# Binding the strands and loops of a tail terminator

The site on this tail terminator protein poses a problem of mixed chemistry. Its strands expose a few hydrophobic side chains among many polar and charged ones, and the neighboring loops offer backbone groups that normally bond to water. A helical binder must cover the greasy parts while satisfying any polar groups it buries.

Target sequence: MAHLRTQIFDAVKARLVAIPTFAEPEKVVRGRKGAIRQEKLPALTLTWSDSNEPASMRPSSGPNGEDGYDRSLPLSIVVHLRDDDPELEFDEICVEVEAAMGSDIQLGGLVIEALLESERHFVNNQTGTSLGAGSINYRIAYKTLAADPQQAAL

Starting binder, 64 residues: SEEERQRKIEEAKEILTEMIKNYKAPKEVKLEKLQEIFIDKIGRRDFIFAEAAFQVYVQLYKEN

A model of the two together, with the target as the first chain:
């Protein structure tokens, strides 16, 4: 069984691939390496900061009185936009992603809450360019057993 | 301030441009490296450096 953080990334990916725009293979990837081919755009990359995930010990806070860690995962959905004049705008992708994530902010009971923190649109401000990117940034509150980070302590 | 934010972006772009100049690799590999930096900086919530990486990526992408 994987670390709960990995399970959270898998749950987020599962919701994003249910969006028709991102249903094809390689449209949603964690830790993407290499260039994204034009026919795969738009595409999403899931990432996080391993230096910015605080944890707090909460004694006896587990479902059977076990010790738990409350954790805060800074998960980002990086949006890669088509560079040849795409029909989709960043705002339309945000609607799809936010609907998929917001339909159940507990990710099926896996986390305490998955909350939108911020959105950033990156544009080239030159005439005639179609290049763009963005990020849809979440902060995901979750809890693990102190002795077993593979298990939610909800 | 917005003026200081733009100055910091330009400073970061200079760092990245110099790094890419010194990186002996084909254009495609340089673009992949800039994409990796962009994704990493977004995850770290370093949006100034992410903006710089994006702008350097676009510049390199459009070069012949």
């Amino acid at each position: 069984m994987a670390h709960l953080r990995t399970q959270i990334f898998d749950a987020v990916k599962a919701r994003l691939v249910a969006i028709p725009t991102f249903a094809e293979p390689e449209k949603v990837v964690r830790g993407r390496k290499g260039a994204i081919r034009q026919e795969k755009l738009p595409a999403l990359t899931l990432t996080w900061s391993d230096s910015n995930e605080p944890a707090s010990m909460r004694p006896s806070s587990g479902p059977n009185g076990e010790d738990g860690y409350d954790r805060s995962l800074p998960l980002s959905i990086v949006v890669h936009l088509r560079d040849d004049d795409p029909e989709l705008e960043f705002d339309e992708i945000c609607v799809e992603v936010e609907a998929a994530m917001g339909s159940d902010i507990q990710l099926g009971g896996l986390v305490i809450e998955a909350l939108l923190e911020s959105e950033r649109h990156f544009v080239n401000n030159q005439t005639g360019t179609s290049l763009g990117a963005g990020s849809i940034n979440y902060r995901i509150a979750y809890k693990t057993l102190a002795a077993d980070p593979q298990q939610a302590a909800l | 301030s917005e003026e200081e934010r733009q100055r910091k972006i330009e400073e970061a772009k200079e760092i990245l441009t110099e790094m890419i100049k010194n990186y002996k690799a084909p254009k495609e590999v340089k673009l992949e490296k800039l994409q990796e930096i962009f994704i990493d900086k977004i995850g770290r919530r370093d949006f100034i450096f992410a903006e710089a990486a994006f702008q350097v990526y676009v510049q390199l992408y459009k070069e012949n």

Every structure and effect on binding described here comes from computation, not experiment. Mutations are always in the binder, and each mutant is compared with the current lead, initially the starting design.

## Helices 2 and 3 against the strands

The first mutant changes I to N at position 39, I to S at position 42 and K to V at position 62. From helix 2, I39 contacts target T45, T47, V78 and H80, and I42 contacts target V78, F122 and S135. K62, on helix 3, grazes target Q126. Swap these in and the binder is predicted to end up much weaker, with no reliable docking. Placing two polar side chains over target V78 is a plausible cause.

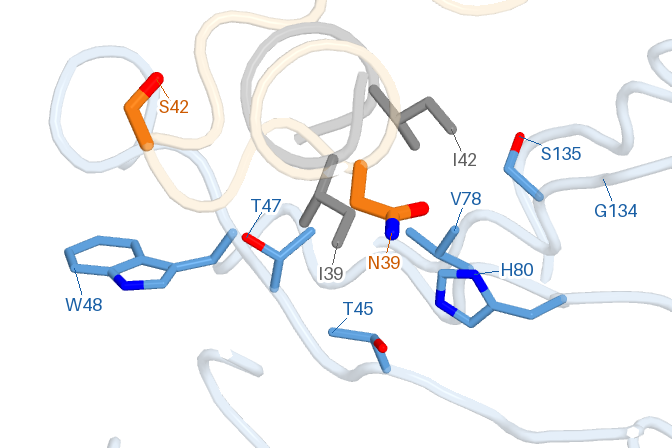
I to N at position 39 and I to S at position 42, overlaid on the earlier pose near target T45, T47, V78 and S135, with old side chains gray, new ones orange and target residues blue. Dashes in these pictures mark polar contacts in a single prediction; the text counts only contacts that most of the models share.

The next changes I to T at position 42, R to Y at position 44 and F to M at position 54. Besides I42's contacts, this involves R44's salt bridge to target D50 and contacts with S49 and S51, and F54's seat on target F122, V123, N124, G132 and A133. The predicted effect is strongly detrimental, and no dependable arrangement emerges. A charge pair and hydrophobic surface disappear together, so their costs cannot be separated.

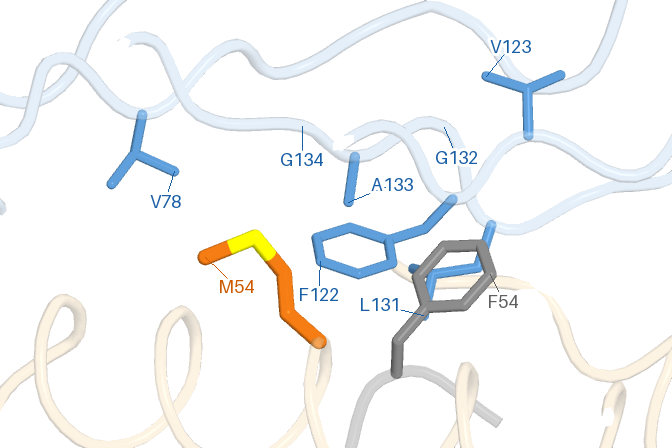
F to M at position 54, near target F122, V123 and A133.

Another mutant combines F to N at position 47, F to M at position 54 and Y to V at position 61. These aromatics line helix 3, with F47 against target R120 and N137 and Y61 against target L131. Following these mutations, the target is expected to be bound far worse. N47 trades N137 for F122, M54 gains L131 but loses V123, G132 and A133, and V61 shifts to T129. The replacements probably cover this face less well than rings do.

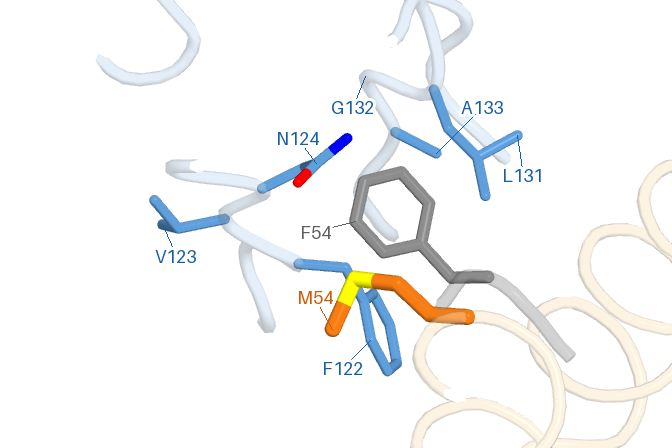
F to M at position 54, beside target F122, N124 and L131.

Now come R to D at position 44, R to H at position 45 and F to Y at position 54. R45, in the loop between helices 2 and 3, forms a salt bridge with target E117, hydrogen-bonds to S76 and the Y138 backbone, and touches P74 and N137. With these swaps, the modelled binder is much weaker and its placement uncertain. D44 would bring a like charge toward target D50, and histidine lacks arginine's reach and dependable charge. The tyrosine cannot be judged separately.

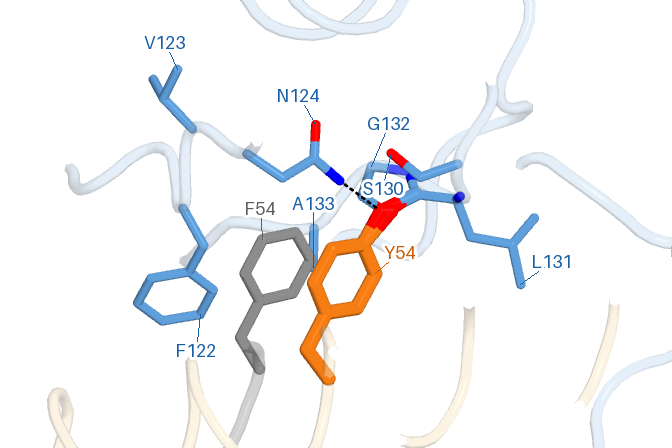
F to Y at position 54, near target F122, N124 and G132.

The next set is I to A at position 42, E to T at position 51 and Y to K at position 61. I42 and E51 both lean on target F122, and Y61 on target L131. The computed effect is very unfavorable. A42 and T51 make only glancing contact, and binder R45 sits near the like-charged target R139. K61 finds a salt bridge to target D83, which apparently cannot repay the lost packing.

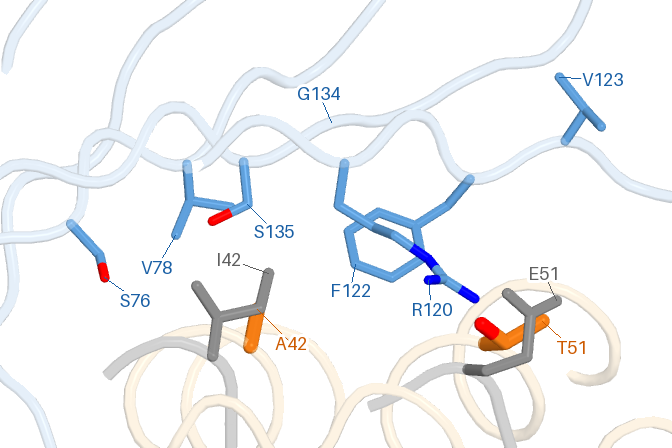
I to A at position 42 and E to T at position 51, near target S76, V78 and F122.

## Side chains around target V78 and the flanking loops

This mutant changes I to V at position 39, over target T45, T47, V78 and H80, and K to R at position 62, at the edge of target Q126. Following the pair, the target is predicted to be bound better, and the mutant becomes the current lead. V39 keeps all but the H80 contact, R62 hydrogen-bonds to the target T127 backbone, and binder Q35 gains a bond to the target I36 backbone. Valine preserves the nonpolar cover while arginine reaches a loop, and either or both may explain the gain.

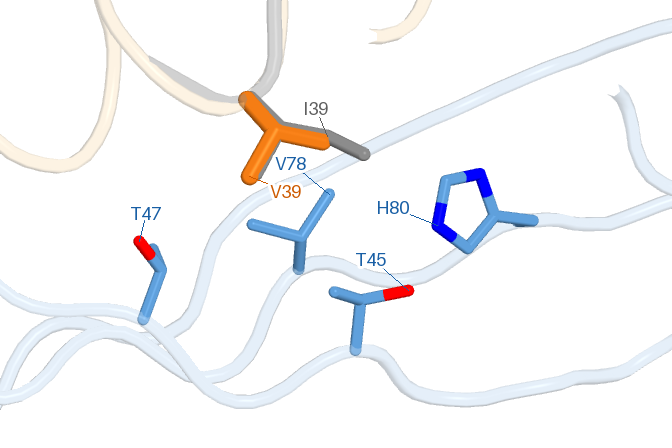
I to V at position 39, beside target T45, T47, V78 and H80.

On this background come I to V at position 42, over target V78, F122 and S135, and V to A at position 58, against target N124. Swap them in and predicted binding stays about level, so neither is kept. V42 loses F122 and binder Q35 loses its bond to I36, while binder Q55 and R62 gain hydrogen bonds to target N124, which A58 still touches. Gains and losses may cancel.

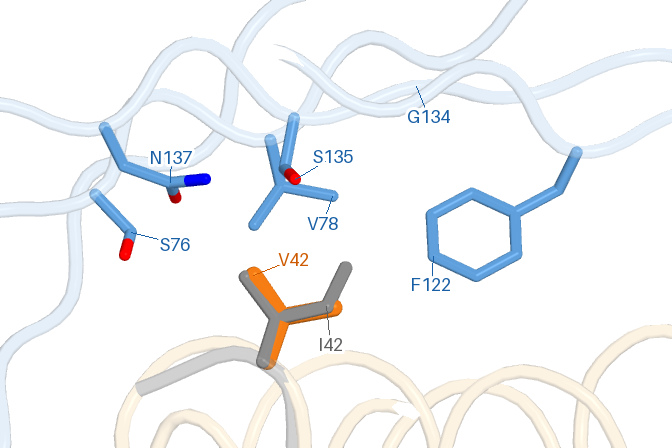
I to V at position 42, near target V78, F122 and S135.

Next are Q to L at position 35, F to S at position 38 and F to V at position 54. Q35 bonds to the backbone of target G34 and I36, while F38 covers target V78 and shares F122 and A133 with F54. The modelled effect is severely detrimental, leaving no trustworthy complex. Leucine's side chain cannot make those bonds, and shrinking both rings probably uncovers the hydrophobic center.

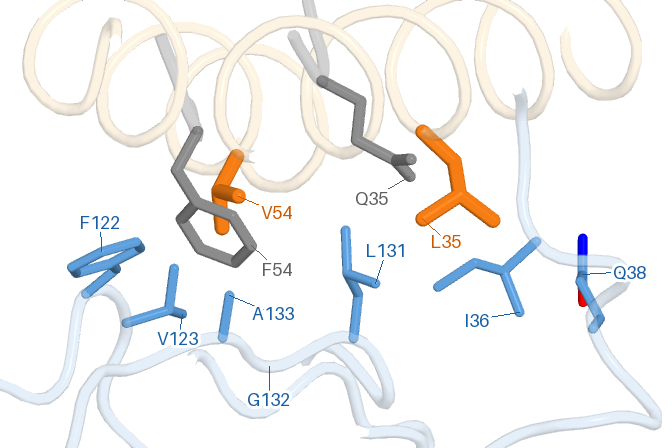
F to V at position 54 and Q to L at position 35, near target I36, F122 and A133.

Another mutant carries I to K at position 42, R to N at position 45 and Y to L at position 61. I42 and R45 hold their original contacts, and Y61 touches target L131 and hydrogen-bonds to target Q38. Following these mutations, far poorer binding is expected, and the binder finds no convincing position. Likely costs include a charge over target V78 and the lost salt bridge to target E117.

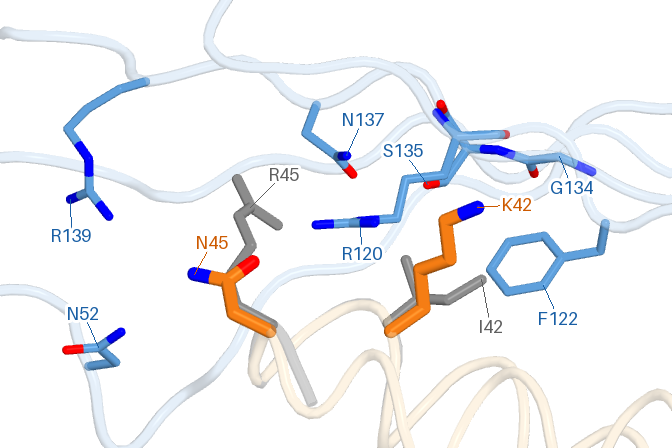
R to N at position 45 and I to K at position 42, overlaid on the earlier pose near target F122, S135 and N137.

Now F to Y at position 38, over target V78, F122 and A133, accompanies V to L at position 58, against target N124. These swaps give a weaker predicted binder. Y38 hydrogen-bonds to H80 but leaves V78 and F122. L58 adds Q126 and L131, while binder F54 loses V123 and N124. The added bulk may displace neighboring packing.

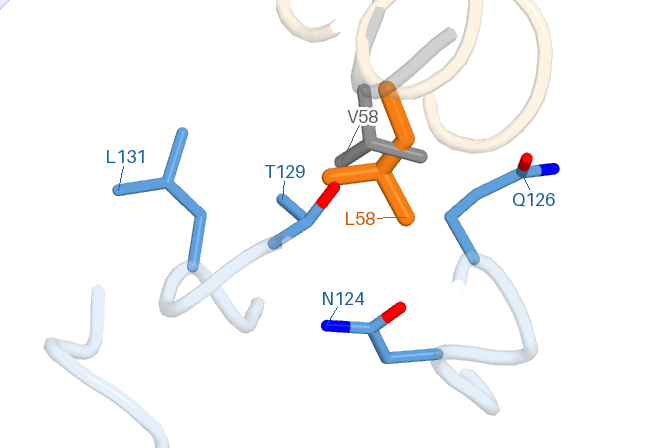
V to L at position 58, beside target N124, Q126 and L131.

The next pair is V to T at position 39, over target T45, T47 and V78, and R to Q at position 62, bonded to the target T127 backbone. The computed effect is unfavorable. Q62 keeps that bond and touches T129, but T39 retains only V78. Threonine is nearly valine's shape, so its polarity is a suspect, although losing the arginine may also matter.

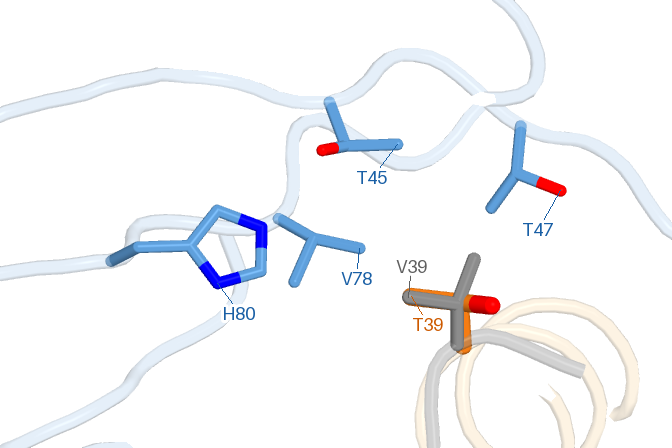
V to T at position 39, near target T45, T47 and V78.

## The binder's loop and the rim of the site

Here L to Q at position 31, which brushes target A35, joins R to H at position 45, the center of the network with target S76, E117 and Y138. Following these mutations, the target is predicted to be bound far worse, with no credible docking. L31's slight contact points to R45 as the main loss, though L31 could also support the binder's fold.

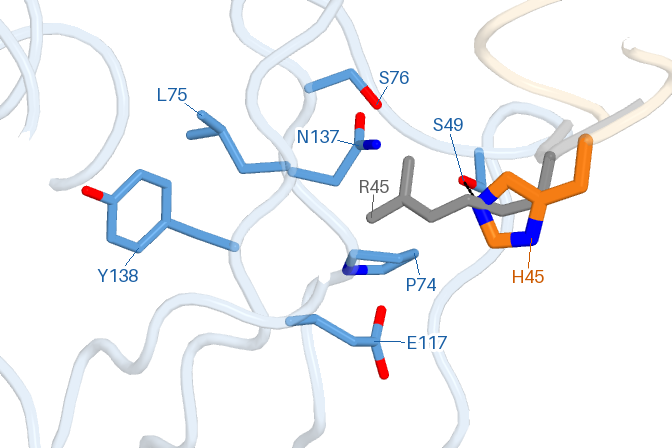
R to H at position 45, near target S76, E117 and Y138.

Then come T to I at position 17, on helix 1 without lasting target contact, and E to D at position 32, bonded to the target G34 backbone. Swap these in and the modelled binder matches the current lead, which stays. I17 also makes no lasting contact. D32 bonds to the target A35 backbone instead, while binder Q35 loses both backbone bonds and touches A35. This loop seems to accept alternative arrangements.

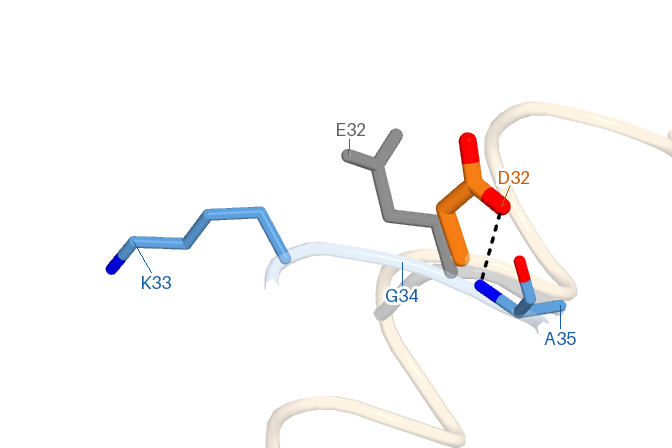
E to D at position 32, beside target K33, G34 and A35.

Another mutant pairs L to S at position 31, at the edge of target A35, with R to Q at position 62, bonded to target T127. The predicted effect is detrimental. S31 has no stable contact, Q62 touches T129 without the T127 bond, and binder Q35 loses its bond to target G34. Both mutants containing Q62 fare worse, which suggests a preference for arginine without isolating it.

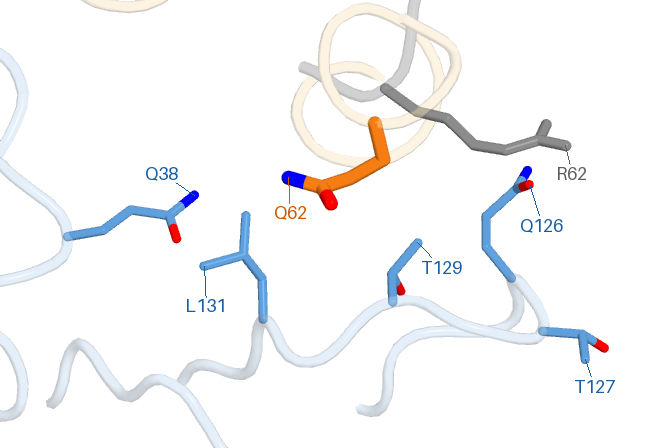
R to Q at position 62, near target Q126, T127 and T129.

Next, I to R at position 42, over target V78 and F122, comes with R to A at position 45, the partner of target E117. Following this pair, computed binding is far worse, and no pose can be trusted. Net charge is unchanged, but the arginine now faces nonpolar surface and alanine cannot supply the polar network. Where the charge sits probably matters more than its total.

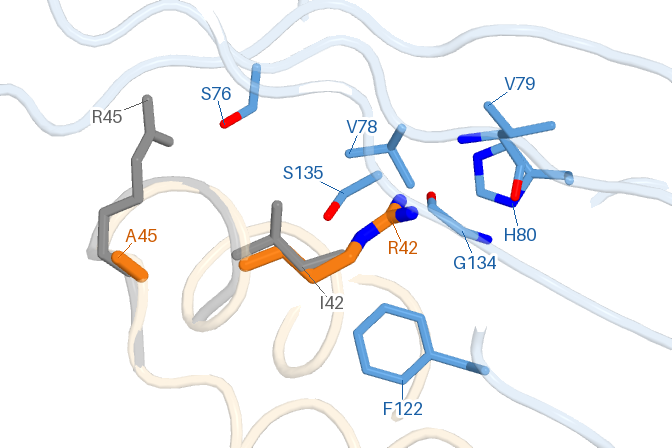
I to R at position 42 and R to A at position 45, overlaid on the earlier pose near target S76, V78 and F122.

## Packing near target V78, F122 and L131

This mutant changes V to R at position 39, over target T45, T47 and V78, and Y to F at position 57, against target L131. With these swaps, the binder is expected to be weaker. R39 bonds to the backbone of target R32 and G34 but loses T47, and F57 only skims L131. Holding a charge near V78 and the positive R32 may cost more than the new bonds return.

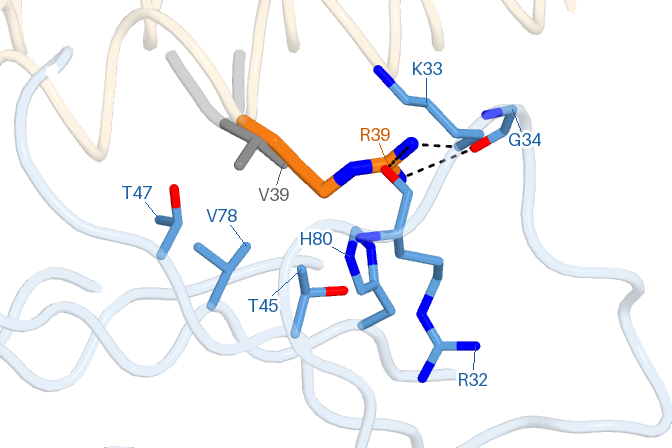
V to R at position 39, near target R32, G34 and V78.

The next mutant changes F to M at position 38, V to A at position 58 and E to S at position 63. F38 covers target V78, F122 and A133, V58 touches target N124, and E63 has no regular target contact. The predicted effect is favorable, and this mutant becomes the current lead. M38 keeps F122 and A133, A58 shifts to Q126, and S63 stays off the interface. Binder F54 gains target L131 and binder Q59 gains Q126, though Y61 loses its bond to target Q38. Flexible methionine and small alanine may let the helices settle better, but A58 also appears in a neutral mutant, and no single mutation can be credited.

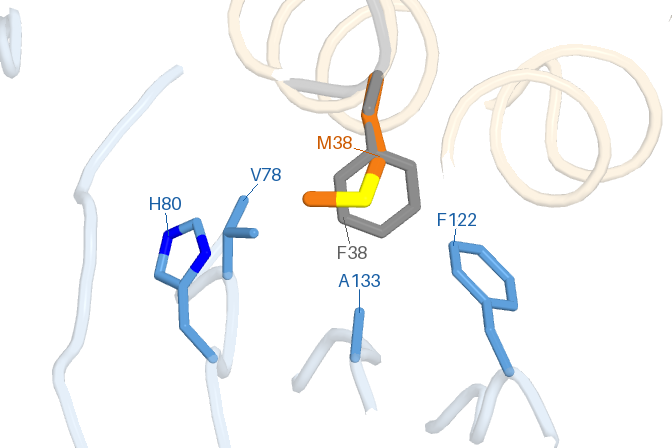
F to M at position 38, near target V78, F122 and A133.

## What the target wants

That design is the best overall, with a confidently modelled interface and far better predicted binding than the start. It carries M38, V39, A58, R62 and S63.

Final sequence: SEEERQRKIEEAKEILTEMIKNYKAPKEVKLEKLQEIMVDKIGRRDFIFAEAAFQVYAQLYRSN

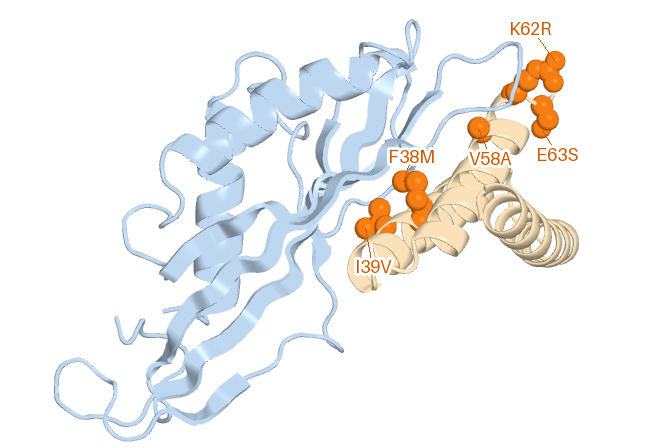
The final complex, with the target pale blue, the binder pale orange and side chains that differ from the start as orange spheres.

The predictions favor a nonpolar center over target V78, F122 and A133: methionine at binder position 38, valine at 39, isoleucine or perhaps valine at 42, and phenylalanine at 54. F47 and Y61 extend the aromatic cover, and a small residue suits position 58.

Around this center, they favor polar side chains with specific partners: binder R45 for target E117, S76 and the Y138 backbone, R44 for target D50, R62 for the target T127 backbone, and E32 and Q35 for the loop around target G34. Position 32 appears to tolerate aspartate.

They argue against polar or charged residues at 39 and 42, replacing R45 or F54, and adding bulk at 38 and 58 together. A new hydrogen bond or salt bridge is a poor trade when packing is lost. Because every mutant combines mutations, each of these preferences remains an inference.